# Antibody substitutions against an archaeal UBC core domain

The antibody Fv covered a face of β-strands and adjoining loops on an archaeal UBC core domain-containing protein. This surface mixed hydrophobic side chains with histidines and charges of both signs.

Target sequence: MSIPSTKPATEQDLFVENDTHGFEEKTEIEAPKMHSVLVDGWPAKAGVGSFGAFSTRIVIKFDSPHPEYGEEFATKHFMFDESQPGLVRWGHDNATMRIQKILEQ

Starting design: VH: QVQLKESGPGLVAPSQSLSITCTVSGFSLSDSDVSWIRQPPGKGLEWLGVIYFDDKKQYNSAFLSRLSISKDNSKSQVFLKMNSLQTDDTAIYYCVRIRRDRNDVWGAGTTVTVSS VL: DVLMTQTPLSLPVSLGDQASISCRSSQSLYFYFANDFLEWYLQKPGQSPQLLIYKVSKRFSGVPDRFSGSGSGTDFTLKINRVEAEDLGLYYCFQDFSNPDTFGGGTKLEIK

Here is the predicted structure of the unmutated complex.
Amino acid sequence: MSIPSTKPATEQDLFVENDTHGFEEKTEIEAPKMHSVLVDGWPAKAGVGSFGAFSTRIVIKFDSPHPEYGEEFATKHFMFDESQPGLVRWGHDNATMRIQKILEQ
Amino acid sequence: QVQLKESGPGLVAPSQSLSITCTVSGFSLSDSDVSWIRQPPGKGLEWLGVIYFDDKKQYNSAFLSRLSISKDNSKSQVFLKMNSLQTDDTAIYYCVRIRRDRNDVWGAGTTVTVSS
Amino acid sequence: DVLMTQTPLSLPVSLGDQASISCRSSQSLYFYFANDFLEWYLQKPGQSPQLLIYKVSKRFSGVPDRFSGSGSGTDFTLKINRVEAEDLGLYYCFQDFSNPDTFGGGTKLEIK
Repeated sequence: MSIPSTKPATEQDLFVENDTHGFEEKTEIEAPKMHSVLVDGWPAKAGVGSFGAFSTRIVIKFDSPHPEYGEEFATKHFMFDESQPGLVRWGHDNATMRIQKILEQ
Repeated sequence: QVQLKESGPGLVAPSQSLSITCTVSGFSLSDSDVSWIRQPPGKGLEWLGVIYFDDKKQYNSAFLSRLSISKDNSKSQVFLKMNSLQTDDTAIYYCVRIRRDRNDVWGAGTTVTVSS
Repeated sequence: DVLMTQTPLSLPVSLGDQASISCRSSQSLYFYFANDFLEWYLQKPGQSPQLLIYKVSKRFSGVPDRFSGSGSGTDFTLKINRVEAEDLGLYYCFQDFSNPDTFGGGTKLEIK
């Protein structure tokens, strides 16, 4: 059984380079380059960016619907816990997710 | 039970500063975000800003030069300070708990009137 | 800033009517298949606002199933299947897609 190599994700690990925000209705807007991750063990793509001049947010698109978050999750209310590598706190009330970046060759 | 209560000065003269204290109970400020929202008389709701559980802040850019939000987790208090008040700053001011990105519990609000 | 335009401004109804409130944003609230930056609030007379709908269409805890939300992109709708007296008040749409978070101008639901 092959298990992908991973590391705890930092905010910088997930930063997206295409920071153009979509300010019109859905058309031919090119999606930002996202990073392959595991979110609490669930395969997904994730990115952190400001997407223009607005608040930084984390966006997660799950490869299969997550039981709590569904197919996708986004929030501007998050922080990477500096004392626990890969742990993201969001919203409040100990809402957390542990993000591991999948290492590619 | 989750509760937020605003306490402010009531009447403030133009050009002066506003200070409002939001005292919370039933939840911890170290685990919760709090937003400030106001409602001018006969008008709609206006978002002022937010303080996150980790002390990060975001402000409505229209108020950025004169608005400050802070908190004291040990006292269960969140503070709003606004400088250079004008009469159009007259409003009901609310502090609001954010949970899972939603403004889910609102204080009763405190009325601030800016008048000479 | 994202401008949120609600129509109608005033909506007189009889008890039991279906009510429909429209909200239009000045820019798309769509973000990478996420349609979850739009909420609806009710402010009953003399009360603070309360959350009704989040993520466009999800009812907050305790909200009756006669309330439903729909829409995407720039156009959103709140429907009340059978209006009851306790539904009176000001309805606001709200976006937290872009800073600053903004509310619509409000729709007053009132009994004729």

All structures and outcomes here came from computational predictions, not from measurements of binding. Binder residues are marked HC (heavy chain) or LC (light chain), and unmarked residues belong to the target. Numbering is sequential along each chain.

## 1. HC S30A, D101E; LC A34L, N99Y

HC Ser30 had no steady contact, while HC Asp101 hydrogen-bonded to Thr75 and lay against His77. LC Ala34 met Glu72, and LC Asn99 grazed Phe54 and Ser55. Predicted binding by this variant surpassed that of the starting design, making it the best design so far.

HC Ala30 brushed Arg89, and HC Glu101 kept Thr75 but left His77. LC Leu34 added Val59, and LC Tyr99 rested on Ser55 and Lys76. Larger side chains may have filled gaps, though no substitution was tested alone.

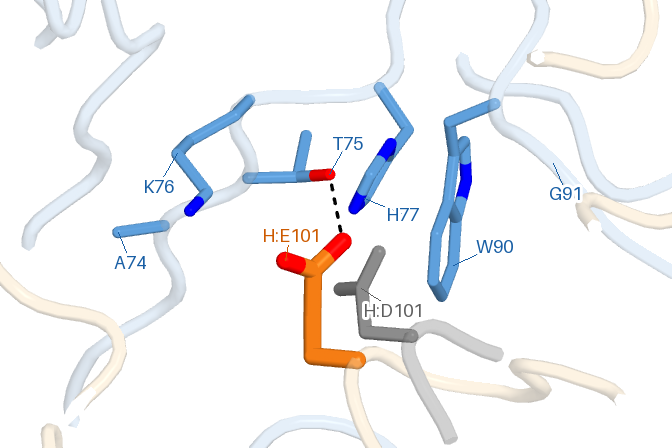
HC D101E near Thr75, Lys76 and His77, with the old side chain gray, the new one orange and target residues blue. Each close-up shows one of several predicted models, with close polar atoms joined by dashes; a bond that most other predictions lack is treated as absent in the text.

## 2. LC F31V, Y32Q

LC Phe31 sat against Phe51, and LC Tyr32 spanned Glu30, Ala31 and Pro32. Due to these substitutions, the modelled interaction was undermined.

LC Val31 still reached Phe51, but LC Gln32 retained only Ala31. Removing two rings probably left this patch less well covered.

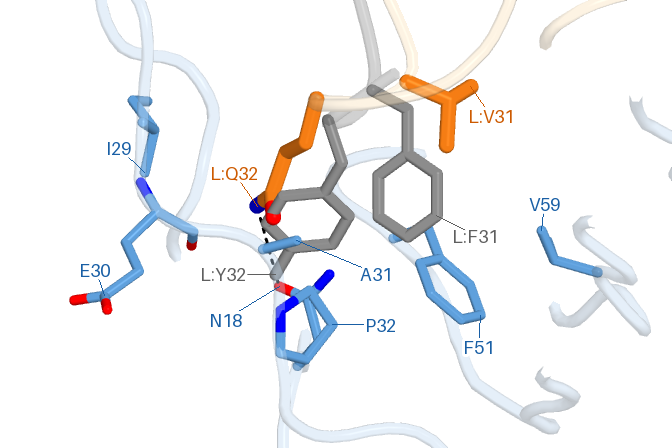
LC Y32Q and F31V beside Glu30, Ala31, Pro32 and Phe51.

## 3. HC S32E, Y52W, F53Y, I98L

HC Ser32 skimmed Gly91 and His92, and HC Ile98 skimmed Gly91. HC Tyr52 and HC Phe53 shared His77, the latter also covering Met79, Arg89 and Trp90. As a result of the substitutions, predicted affinity decreased.

HC Trp52 kept His77, HC Tyr53 touched only His77 and Gly91, and HC Leu98 grazed His92. HC Glu32 met His92 but lay near Asp93. Charge repulsion and reduced packing were both plausible causes.

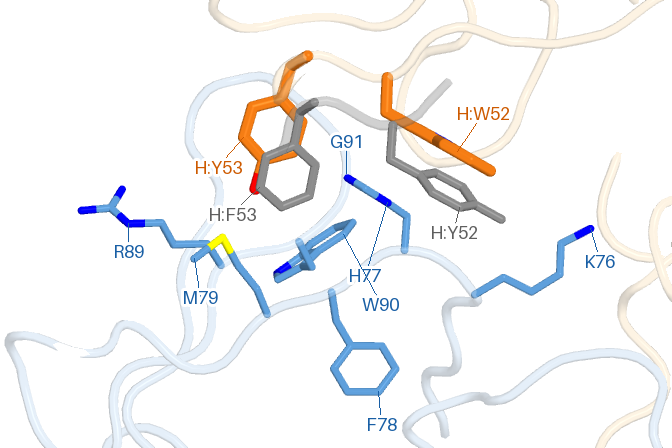
HC F53Y and Y52W around His77, Met79, Arg89 and Trp90.

## 4. HC D31M; LC Y32K, F97V, S98K

HC Asp31 formed a salt bridge with Arg89 and backbone hydrogen bonds with His92 and Asp93. LC Tyr32 covered Glu30 through Pro32. LC Phe97 lay on Gly52, its backbone bonding to Ser55 and Arg57, while LC Ser98 brushed Ala53 and Ser55. The computed outcome was a greatly destabilized complex.

The binder could not be placed reliably, so its new contacts were unknown. Losing a charge pair and two rings may have weakened both chains' hold.

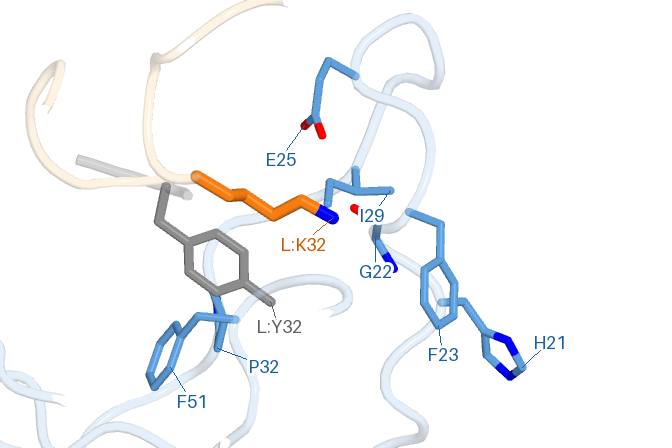
LC Y32K with His21, Phe23, Ile29 and Pro32.

## 5. HC F53E, R99T; LC Y32V, D96S

HC Phe53 occupied the Met79 patch, and HC Arg99 touched His92 and paired with Asp93. LC Tyr32 covered Glu30 through Pro32, and the LC Asp96 backbone hydrogen-bonded to Arg57 and Lys76. Predicted binding trailed far behind that of the best design so far.

No dependable arrangement emerged. Loss of aromatic packing and charge pairing was again a possible explanation.

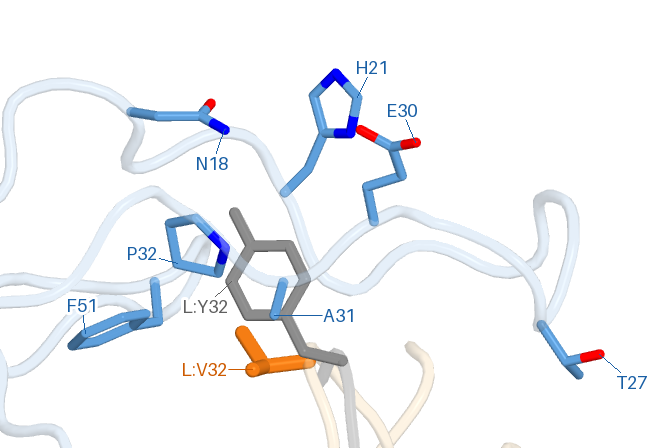
LC Y32V near Glu30, Ala31 and Pro32.

## 6. HC D33N; LC F33Y, Y99W

HC Asp33 lightly touched His77 and Gly91. LC Phe33 nestled among Met34, Val59, Lys61 and Glu72, while LC Tyr99 met Ser55 and Lys76. Due to these substitutions, the predicted interaction was severely undermined.

The model was too uncertain to assign contacts. Although the changes were conservative, an added hydroxyl or larger ring might not have fitted.

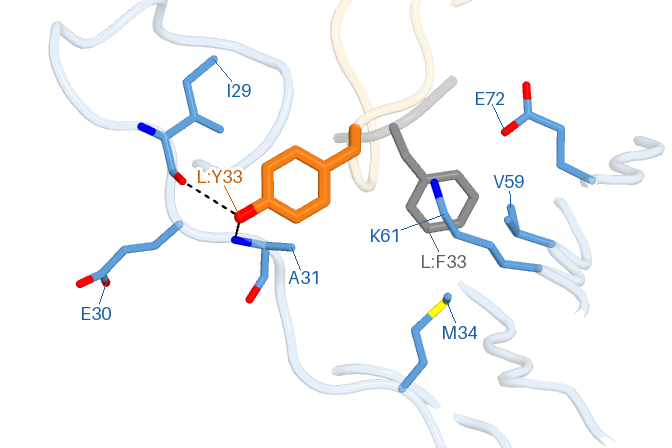
LC F33Y among Met34, Val59, Lys61 and Glu72.

## 7. HC D33R; LC Y30S

Both original residues made marginal contacts, HC Asp33 with His77 and Gly91, and LC Tyr30 with Gly22 and Ile29. As a result of this pair, expected affinity decreased sharply.

HC Arg33 hydrogen-bonded to His77 and reached His92, while LC Ser30 had no lasting partner. However, HC Asp31 lost its backbone bond to Asp93, HC Phe53 lost Trp90, and HC Arg100 stopped packing against His92. The long, positive side chain may have gained its contacts at its neighbours' expense.

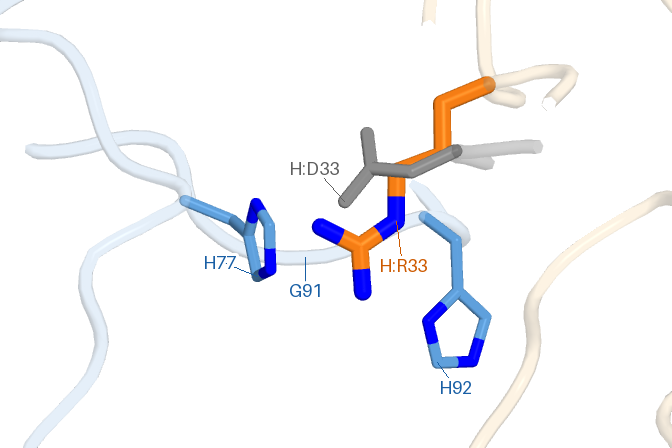
HC D33R beside His77, Gly91 and His92.

## 8. HC Y52V, E101W; LC F33Y

HC Tyr52 leaned on His77, HC Glu101 hydrogen-bonded to Thr75, and LC Phe33 occupied the site around Val59. The predicted outcome was a much less stable complex.

No trustworthy binding geometry was found. Reduced cover for His77, crowding near Thr75 or the new hydroxyl could each have contributed.

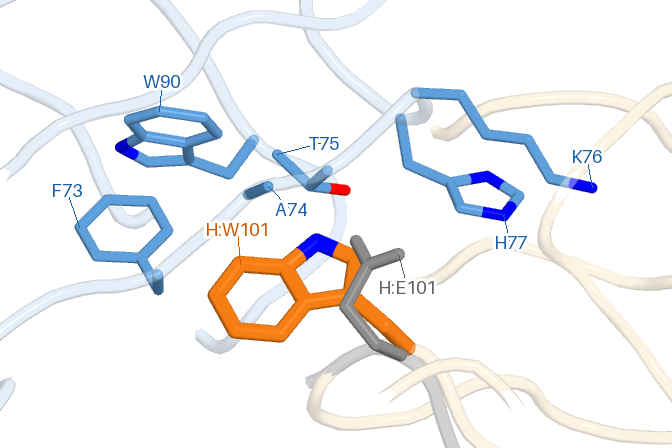
HC E101W near Thr75, Lys76, His77 and Trp90.

## 9. HC Y52S, R99D; LC Y32D

HC Tyr52 contacted His77, HC Arg99 engaged His92 and Asp93, and LC Tyr32 lay along Glu30 through Pro32. Modelled binding trailed that of the best design so far by a wide margin.

The binder's position was unresolved. Besides the loss of two rings, repulsion of the new aspartates by Asp93 and Glu30 seemed plausible.

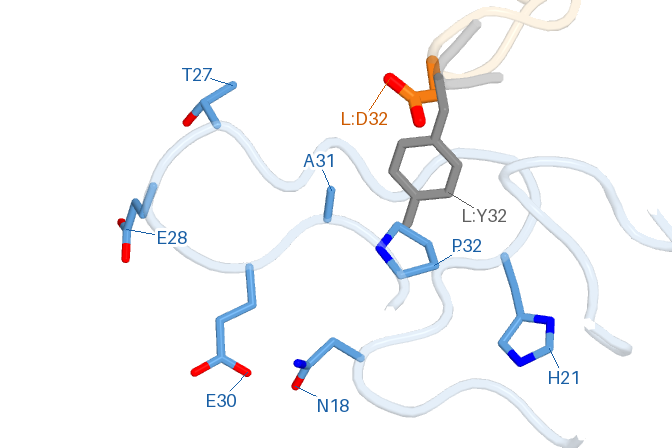
LC Y32D with Glu28, Glu30, Ala31 and Pro32.

## 10. LC F31W, D36F

LC Phe31 touched Phe51, and LC Asp36 sat near the similarly charged Glu72. The predicted interaction was essentially undisturbed by these substitutions, which were not carried forward.

LC Trp31 reached His21, Phe51 and Val59, and LC Phe36 packed against Glu72. The contacts did not explain why added packing and the removal of a like charge brought no gain.

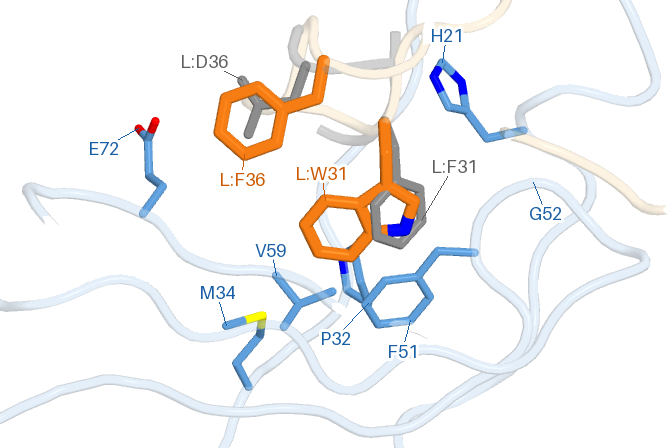
LC F31W and D36F with His21, Phe51, Val59 and Glu72.

## 11. LC Q27I, F31L, F97D

LC Gln27 touched Phe23, LC Phe31 touched Phe51, and LC Phe97 covered Gly52. As a result of the substitutions, computed affinity decreased.

The binder shifted, with LC Ile27 meeting Phe54 and LC Leu31 keeping Phe51. LC Asp97 formed a salt bridge with Arg57 and hydrogen-bonded to the Phe54 backbone, but LC Asp96 lost its bond to Arg57 and HC Phe53 left Trp90. The new polar contacts apparently did not repay the lost rings and the displacement.

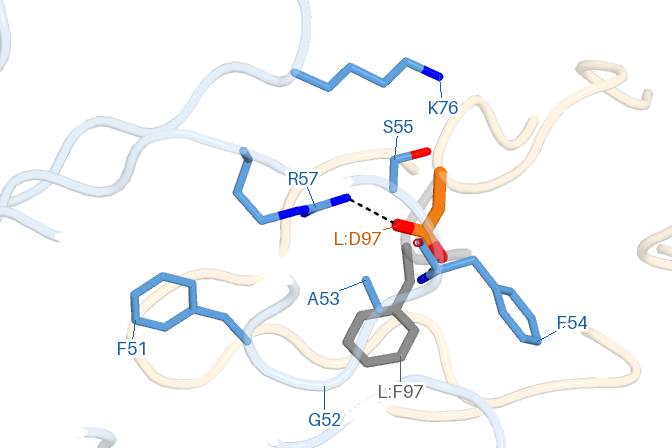
LC F97D beside Gly52, Ala53, Phe54 and Arg57.

## 12. HC Y52F; LC D101W

HC Tyr52 rested on His77, and LC Asp101 formed a salt bridge with Lys76. The predicted outcome was a stabilized complex, and this variant became the best design so far.

HC Phe52 kept His77, now joined by HC Asp54, and LC Trp101 lay against Lys76. HC Glu101 switched its hydrogen bonding from Thr75 to Lys76. Lysine's long hydrocarbon stem can support a ring, so this packing and the nearby rearrangement may have outweighed the salt bridge.

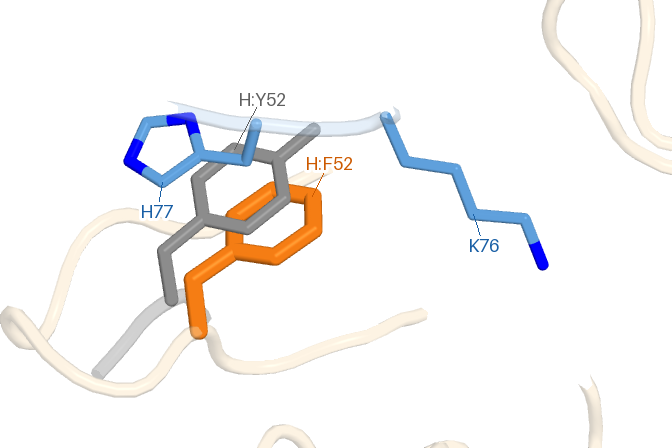
HC Y52F next to Lys76 and His77.

## 13. HC R99S, E101R

HC Arg99 paired with Asp93, while HC Glu101 touched Thr75 and Trp90 and hydrogen-bonded to Lys76. Predicted binding resembled that of the best design so far, which was retained.

HC Ser99 hydrogen-bonded to Asp93, HC Arg101 formed a salt bridge with Glu68, and His92 gained other partners. One polar network seemed to replace another.

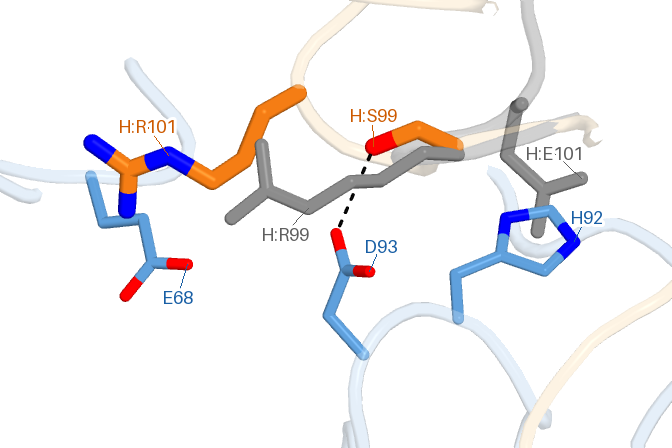
HC E101R and R99S near Glu68, His92 and Asp93, with the old binder laid onto the new pose.

## 14. HC K56H, R102Q; LC Y30S

HC Lys56 lay against His77, HC Arg102 grazed Lys76, and LC Tyr30 now had no persistent contact. Due to these substitutions, the modelled interaction was reinforced, and all three were carried forward.

The new residues made the same contacts as the old, while LC Leu34 lost Glu72 and Phe73. The contacts did not explain the gain, though less positive charge near Lys76 might have helped.

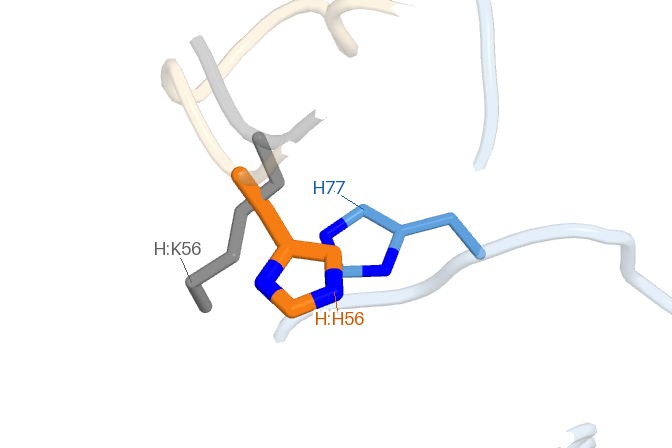
HC K56H beside His77.

## 15. LC Y32H, F97L

LC Tyr32 covered Glu30 through Pro32. LC Phe97 lay on Phe51 and Gly52, its backbone bonding to Ser55 and Arg57. As a result of this pair, predicted affinity decreased.

LC His32 kept only Pro32, and LC Leu97 only the bond to Arg57. The smaller side chains probably could not cover the same surfaces.

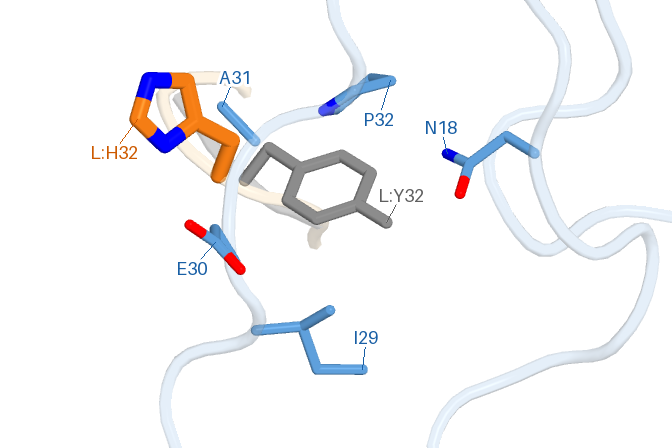
LC Y32H near Glu30, Ala31 and Pro32.

## The resulting design

Variant 14 was the best overall, with predicted binding far better than at the start, although confidence in its interface was only moderate. It carried HC S30A, Y52F, K56H, D101E and R102Q, with LC Y30S, A34L, N99Y and D101W.

Final sequence: VH: QVQLKESGPGLVAPSQSLSITCTVSGFSLADSDVSWIRQPPGKGLEWLGVIFFDDHKQYNSAFLSRLSISKDNSKSQVFLKMNSLQTDDTAIYYCVRIRREQNDVWGAGTTVTVSS VL: DVLMTQTPLSLPVSLGDQASISCRSSQSLSFYFLNDFLEWYLQKPGQSPQLLIYKVSKRFSGVPDRFSGSGSGTDFTLKINRVEAEDLGLYYCFQDFSYPWTFGGGTKLEIK

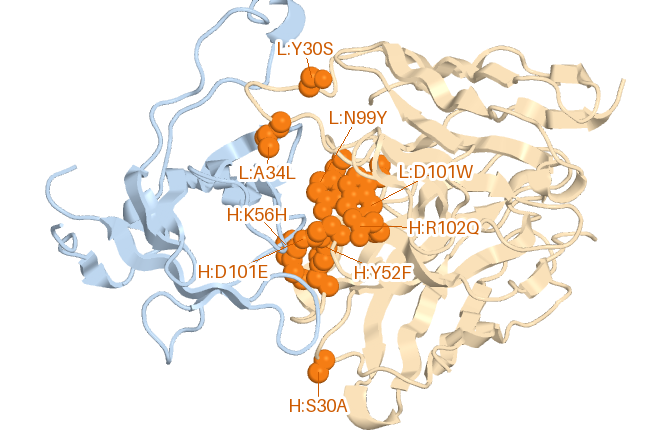
The final complex, with the target pale blue, the binder pale orange and side chains that differ from the start as orange spheres.

## What this target wants from a binder

Substitutions always came in groups, so preferences at single positions remained inferences. On the light chain, the predictions favored broad aromatic cover: LC Tyr32 over Glu30 through Pro32, LC Phe33 beside Met34 and Val59, and LC Phe97 on Phe51 and Gly52. LC Leu34, LC Tyr99 and LC Trp101 extended this packing, and LC position 31 accommodated phenylalanine or tryptophan.

On the heavy chain, they favored HC Phe52 and HC Phe53 around His77, with complementary charges from HC Asp31 to Arg89 and HC Arg100 to Glu68. HC positions 99 and 101 accepted an alternative pair of polar residues.

The predictions disfavored variants that shrank the key rings, put tyrosine at LC position 33, replaced HC Asp33, or added acidic side chains near Asp93 or Glu30.